# Fitting a nanobody to the helical face of VapC

This site on the ribonuclease VapC from Nitrosomonas posed a problem of mixed chemistry: leucines, aromatic rings and prolines lay among acidic and basic side chains. A binder had to cover nonpolar surface without stranding charges away from water. All structures and binding effects described here were predicted by computation, and none was measured in a laboratory.

Target sequence: MTQYLLDTCILIDYFRGNKQAAQFLENLEEPPFLSALTVAELYAGVRNGKERTLLDNLVRLFPVIPLNDEMAVKGGLYRRQYGKSHGVGIVDTLLAATAEQKNLILATCNVKHFPMIENVHCPY

Starting nanobody: QVQLQESGGGLVQAGGSLRLSCVASGRTLDRNIMVWFRQAPGKERKFVAAILGKFTSAAESVKGRFTISRDNAKNTVHLQMNSLKPEDTAVYYCHSEMIRDLDDYWGKGTQVTVSS

The two are predicted to dock like this:
Amino acid sequence: MTQYLLDTCILIDYFRGNKQAAQFLENLEEPPFLSALTVAELYAGVRNGKERTLLDNLVRLFPVIPLNDEMAVKGGLYRRQYGKSHGVGIVDTLLAATAEQKNLILATCNVKHFPMIENVHCPY
Amino acid sequence: QVQLQESGGGLVQAGGSLRLSCVASGRTLDRNIMVWFRQAPGKERKFVAAILGKFTSAAESVKGRFTISRDNAKNTVHLQMNSLKPEDTAVYYCHSEMIRDLDDYWGKGTQVTVSS
Repeated sequence: MTQYLLDTCILIDYFRGNKQAAQFLENLEEPPFLSALTVAELYAGVRNGKERTLLDNLVRLFPVIPLNDEMAVKGGLYRRQYGKSHGVGIVDTLLAATAEQKNLILATCNVKHFPMIENVHCPY
Repeated sequence: QVQLQESGGGLVQAGGSLRLSCVASGRTLDRNIMVWFRQAPGKERKFVAAILGKFTSAAESVKGRFTISRDNAKNTVHLQMNSLKPEDTAVYYCHSEMIRDLDDYWGKGTQVTVSS
């Protein structure tokens, strides 16, 4: 029943072998969602062919949510409202807007970056 | 070192079913991404299905017809292939990827031939 949207940091930890990240993901009842932005961030950090192959397989396993106009508008307005006061960048606010529109819990290591939404979970 | 061995391929008529198995020897692979790929003659290797724990994914061309599953006790991954079509004809490869150390392993492949 609980469905998550994963922030990039959780996947980076998982990708690097963090046991707590692995335990969190392995205990989920439903596959977590990724934002297309998270996918873009992960591919931007790829360093070699083995990392590329691992990432391709991970992206195939988790459903990816594309960015739509409503998310863009809301994310932009969140950036305007919270950008200076909380140091929140546009990727964070778009992720928040995505989680909100899809009624997902945002799983992240950076709870302080998401004052605009209530349903945020730091899993470790 | 991990070694992967595929089995279960063969010749089958269109509409038929096959069940492929991939047995891992060496270390257990319960936290690995296990993937089936296929390669038709002269073509690039293409994704078929993947499994990580209980999460699965399948290529659009096989969705609803192929099901990937895992038996951790036997260190084995299966691909149940139903409603086979001639375009499914290929060598099917099992692939394992160790997330923690980024090592990957490939099996030698098993031939699936679907006749019309």

Residues are numbered sequentially along each chain, without an antibody numbering scheme. Every substitution was made in the binder, and each candidate was built from and compared with the incumbent, the best design up to that point.

## CDR2 and the edge of CDR1

S57->D, in CDR2, was computed to be unfavorable. The serine had hydrogen-bonded to the backbone of target R60 and rested against that residue and L61. The aspartate candidate could not be placed reliably, but a negative charge may have been a poor match for a backbone site beside a leucine.

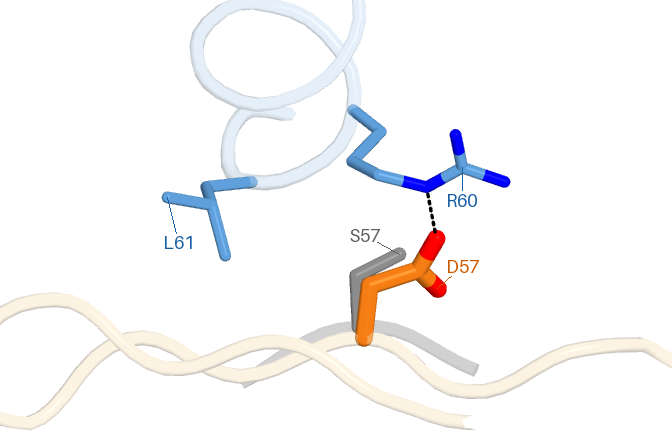
S57->D beside target R60 and L61, with the old side chain in gray, the new one in orange and target residues in blue. Only one of the repeated predictions is pictured each time, with dashes for its possible hydrogen bonds; the text follows the consensus of the predictions, so the two can differ.

L52->H also came out behind in the prediction. This CDR2 leucine had lain against target Y14 and L61. The new binding geometry was uncertain, though a polar imidazole plausibly suited those hydrophobic neighbors less well.

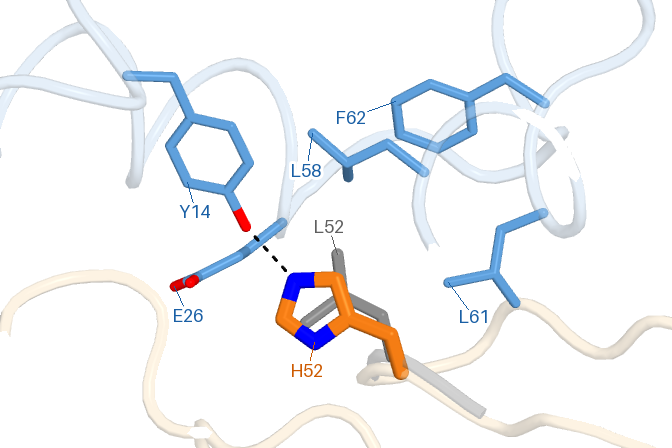
L52->H among target Y14, L58, L61 and F62.

With K54->Y, the computed effect was unfavorable. The CDR2 lysine had formed a salt bridge with target E29 and a hydrogen bond to the backbone of L28. No dependable model emerged, but tyrosine could not have supplied the charge for that bridge.

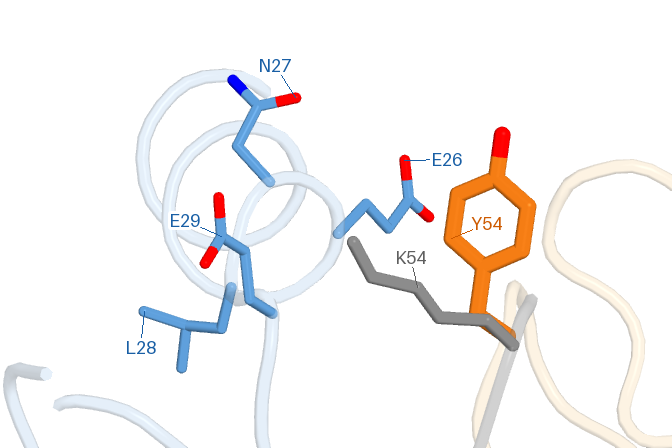
K54->Y near target L28 and E29.

R31->K, in CDR1, left the prediction essentially level. The arginine had paired with target E26, and lysine preserved the positive charge, although the model was too uncertain to show whether the pairing survived. The starting design remained the incumbent.

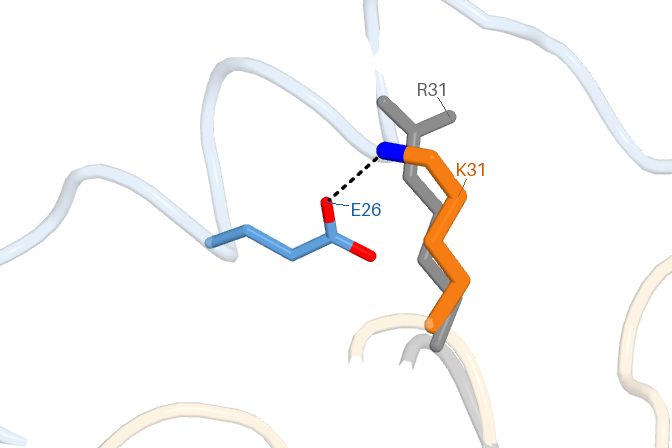
R31->K beside target E26.

## CDR3 along the target helices

E97->D/L102->K came out ahead in the prediction and became the incumbent. Binder E97 had touched target T53 and L54 and hydrogen-bonded to N57; the shorter aspartate stayed against L54 and bonded to its backbone. Binder L102 had covered target E51 and L54, whereas the lysine only grazed K50. These contacts did not clearly explain the gain, and neither substitution could be credited alone.

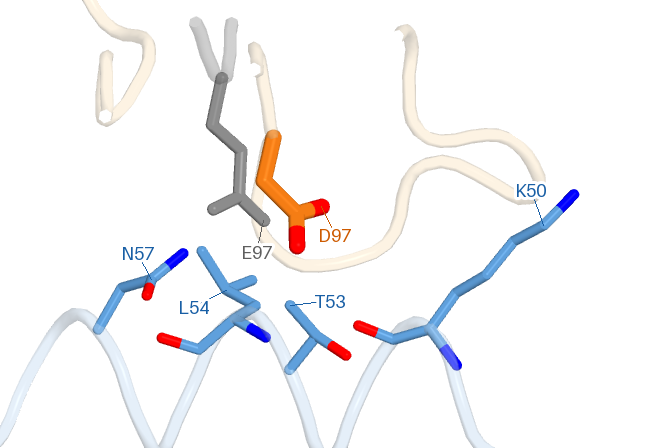
E97->D with target K50, T53, L54 and N57.

D104->N was computed to be strongly favorable and was carried forward. The aspartate had leaned on target K50, while the asparagine lay against T53. Elsewhere, binder H95 gained a hydrogen bond to target N57, binder F37 reached R60 and binder K102 reached E51, although binder V35 and S57 each lost a contact. Removing the charge may have let CDR3 settle better against the helix.

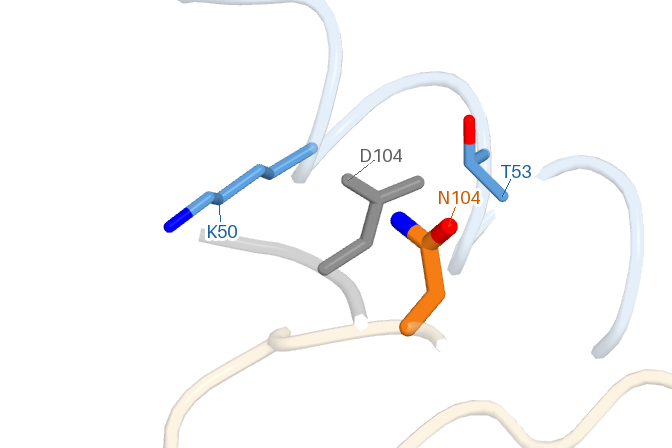
D104->N next to target K50 and T53.

R100->F fell far behind in the prediction. The arginine had held no persistent contact, and the phenylalanine found target G17. However, binder K102 parted from target E51 and L54, and binder N104 from T53. An aromatic ring at a largely exposed position apparently disturbed the rest of the loop.

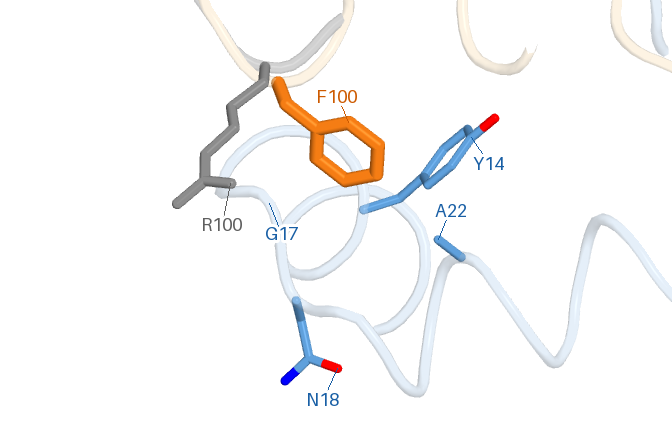
R100->F near target Y14, G17 and A22.

For I99->P, the computation was unfavorable. Proline touched target Y14 and L54 just as isoleucine had, but binder L52 lost target Y14, binder F55 lost L25 and binder K102 lost E51. Proline's constrained backbone may have shifted how the nanobody sat.

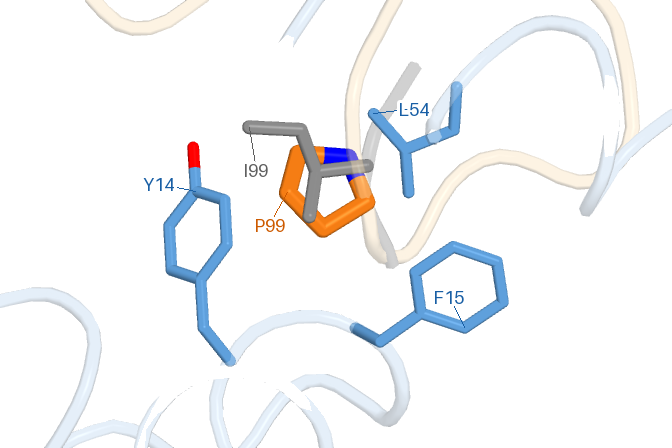
I99->P with target Y14, F15 and L54.

## The hydrophobic center and its rim

I33->L/S57->L was computed to be strongly unfavorable. In CDR1, I33 had fitted against target N57, L58 and L61, while binder S57 had bonded to the backbone of target R60. The candidate had no trustworthy placement. Altered branching at 33 or the loss of a small hydroxyl side chain at 57 could each have contributed.

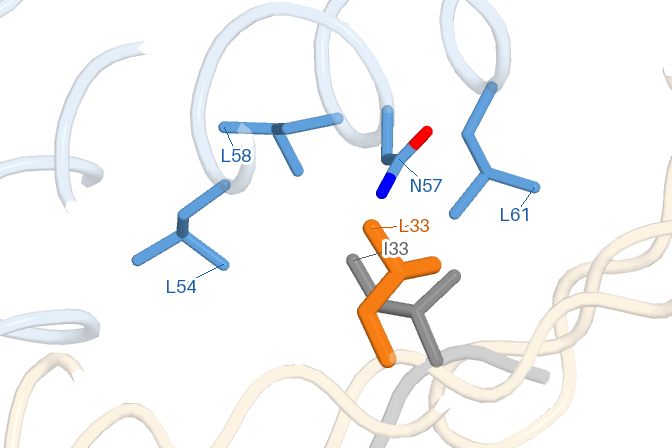
I33->L facing target L54, N57, L58 and L61.

F55->Y, in CDR2, was computed to be about neutral and was not retained. Phenylalanine had sat among target L25, L28, E30, P31, P32 and F62. Tyrosine kept much of this contact and hydrogen-bonded to the backbones of L25 and L28, while binder I99 lost target L54. The new bonds may only have repaid the cost of taking a hydroxyl out of water.

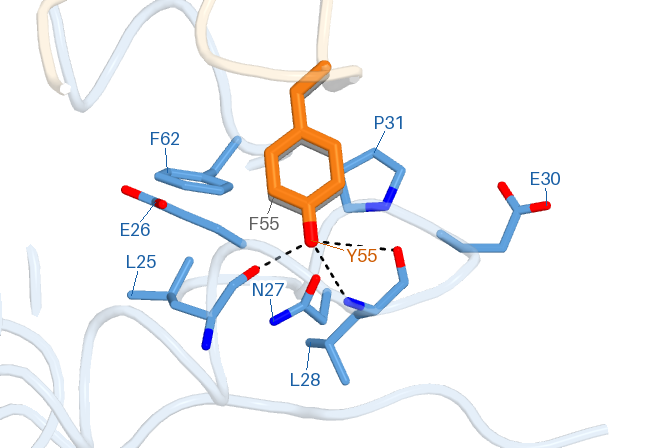
F55->Y among target L25, L28, P31 and F62.

K102->R came out behind in the prediction. In the incumbent, the lysine lay along target F15, E51 and L54. Arginine formed a salt bridge with E51 but left both hydrophobic residues and approached target R47. Repulsion and lost nonpolar contact probably outweighed the new ion pair.

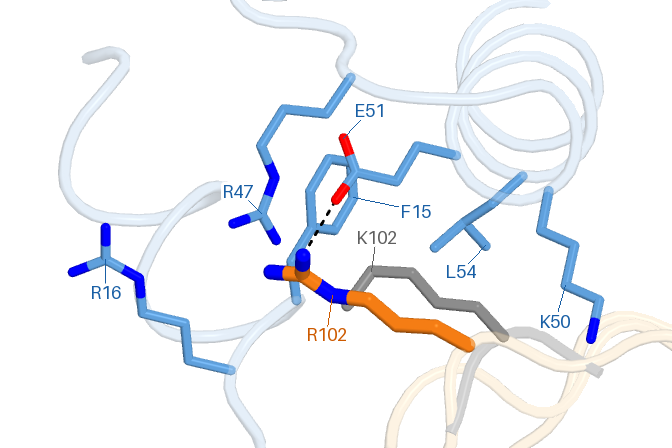
K102->R near target F15, R47, E51 and L54.

The prediction for I99->P/K102->L was unfavorable. Proline again kept target Y14 and L54, but the leucine exchanged the lysine's partners for target R16. Binder R31 lost its salt bridge to target E26, and binder L52 moved from target Y14 and L61 to F62. Since proline alone had already fallen behind, the leucine's share was unclear.

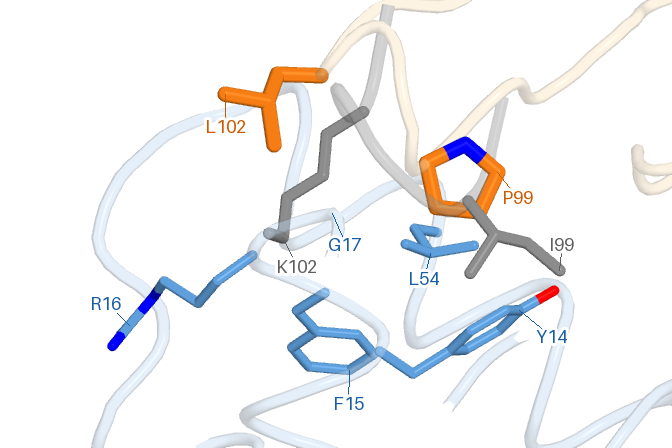
I99->P/K102->L near target Y14, F15, R16 and L54, with the old binder laid onto the new pose.

R31->L/I33->Q trailed the incumbent by a wide computed margin. Binder R31 had touched target A22 and paired with E26, and binder I33 had covered target N57, L58 and L61. No reliable structure resulted, but the pair removed a charge facing an acid and put a polar amide opposite leucines, either of which could have been costly.

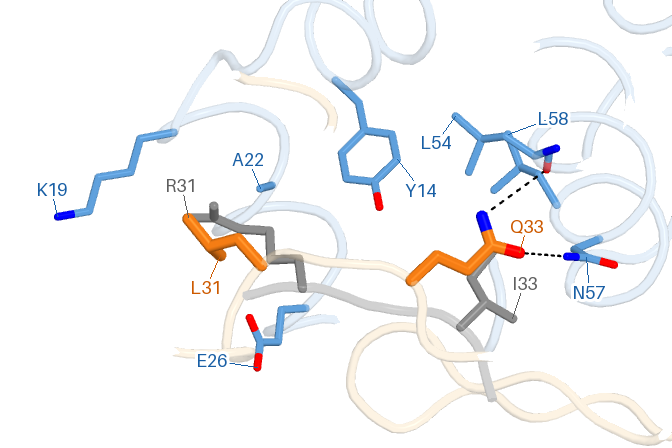
R31->L/I33->Q with target A22, E26, N57 and L58.

S57->H/K102->R was strongly unfavorable in the computation. Histidine touched target R60 without the serine's backbone hydrogen bond, and arginine again paired with target E51 at the price of approaching R47. The bridge from binder R31 to target E26 also disappeared. The deficit exceeded that of K102->R alone, suggesting that histidine added a penalty.

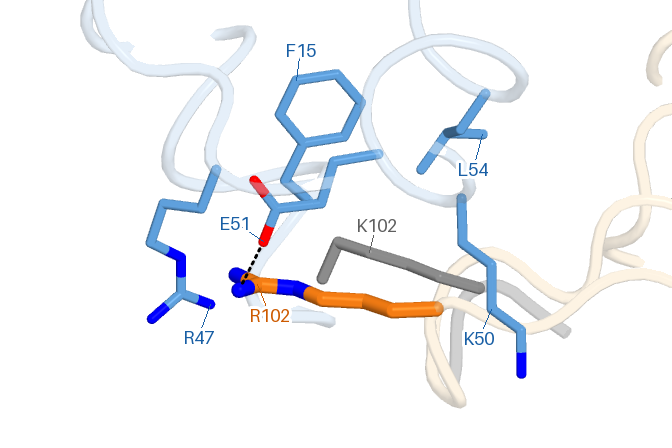
K102->R beside target R47, K50, E51 and L54.

## The proline-rich loop and the helical flank

F55->W/D97->L came out ahead in the prediction and replaced the incumbent. Tryptophan kept all of phenylalanine's partners and added a hydrogen bond to the backbone of target L28. Leucine gave up the aspartate's hydrogen bonds to target L54 and N57 but lay across T53, L54 and N57. Binder V35 regained target N57 as binder H95 lost its bond there. Fuller nonpolar coverage was a plausible cause, though neither substitution was tested alone.

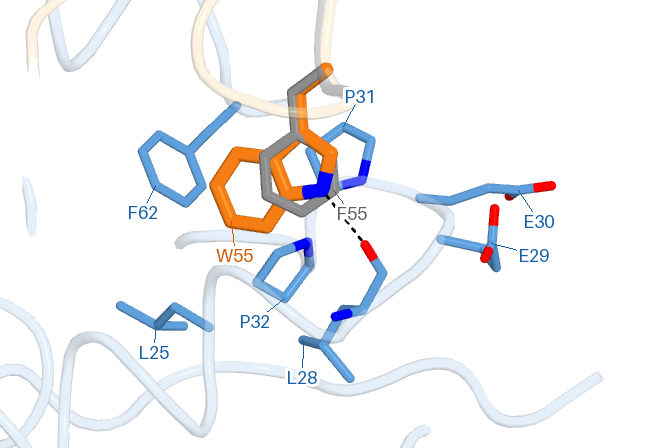
F55->W among target L25, L28, P31, P32 and F62.

R31->G/K54->G was computed to be highly unfavorable. The salt bridges to target E26 and E29 both vanished. Binder G31 scarcely reached target E26, and binder G54 made only a backbone-to-backbone hydrogen bond with it. Binder I33 also slid from target N57 and L58 toward Y14, suggesting that the charged side chains had helped position the hydrophobic center.

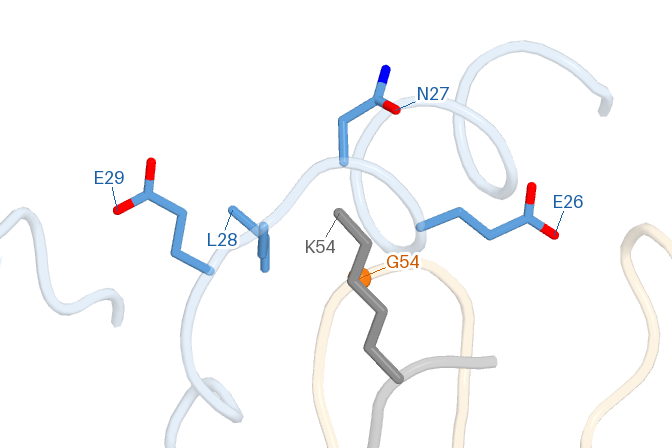
K54->G beside target E26, L28 and E29.

On this incumbent, I99->P/K102->L finished far behind in the prediction. Position 99 traded target Y14 for L54. The lysine had touched target F15, K50 and L54 and bonded to the backbone of F15; leucine contacted K50, E51 and L54 but lost F15 entirely. Losing that anchor may have compounded the effect of proline.

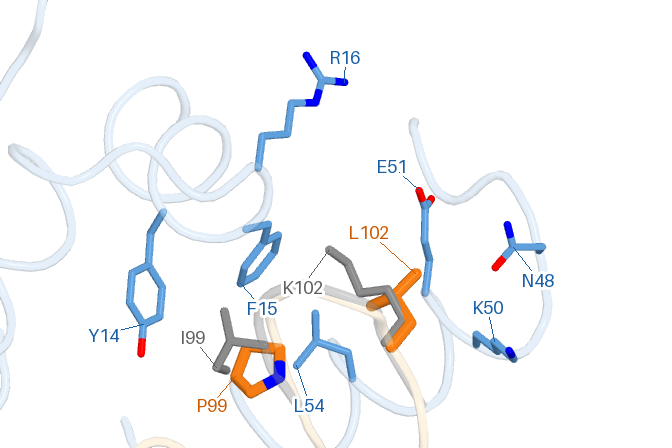
I99->P/K102->L with target Y14, F15, K50 and L54.

R100->F/N104->E was likewise computed to be strongly unfavorable. Phenylalanine settled on target G17, which arginine had only brushed, and glutamate, like asparagine, hardly met target T53. Binder K102 gained a bridge to target E51 but approached R47, while binder K54 lost its bridge to E29 and binder W55 its bond to L28. R100->F had been costly alone, so the glutamate's effect remained unresolved.

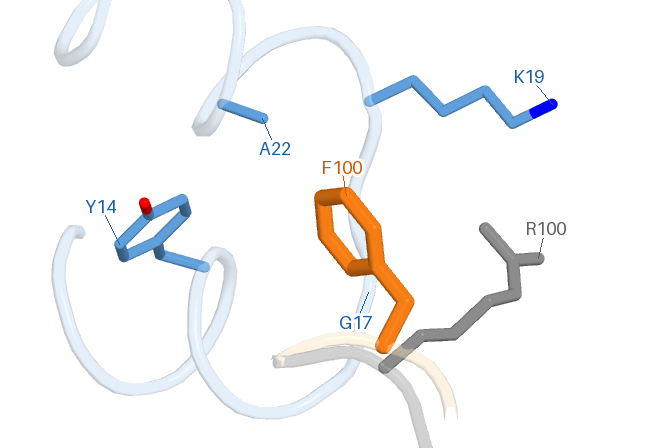
R100->F near target Y14, G17 and K19.

## The interface as a whole

The best design carried F55->W/E97->L/L102->K/D104->N. It came out far ahead of the starting nanobody in the prediction, with a confidently modelled interface.

Final nanobody: QVQLQESGGGLVQAGGSLRLSCVASGRTLDRNIMVWFRQAPGKERKFVAAILGKWTSAAESVKGRFTISRDNAKNTVHLQMNSLKPEDTAVYYCHSLMIRDKDNYWGKGTQVTVSS

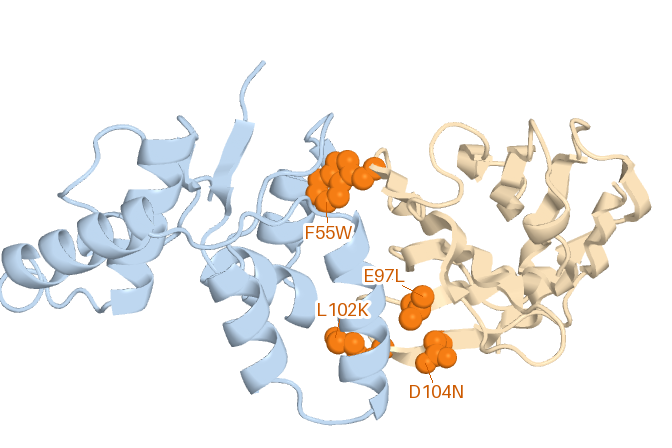
The final complex, with the target in pale blue, the binder in pale orange and side chains that differ from the start as orange spheres.

The predictions favored a hydrophobic center, with binder I33, L52, L97 and I99 covering target Y14, L54, L58 and L61. Binder position 55 suited a large aromatic, with tryptophan in the best design, beside target P31, P32 and F62. At the rim, they favored positive side chains at binder 31 and 54 opposite target E26 and E29, and a small serine at binder 57 bonded to the backbone of target R60. In CDR3, lysine at 102 reached the backbone of target F15, and neutral asparagine in place of aspartate at 104 gave the clearest single gain.

The predictions argued against polar replacements at binder 33 and 52, larger or acidic residues at 57, proline at 99, phenylalanine at 100, and arginine at 102 near target R47. They favored new contacts only when the surrounding interface stayed largely in place.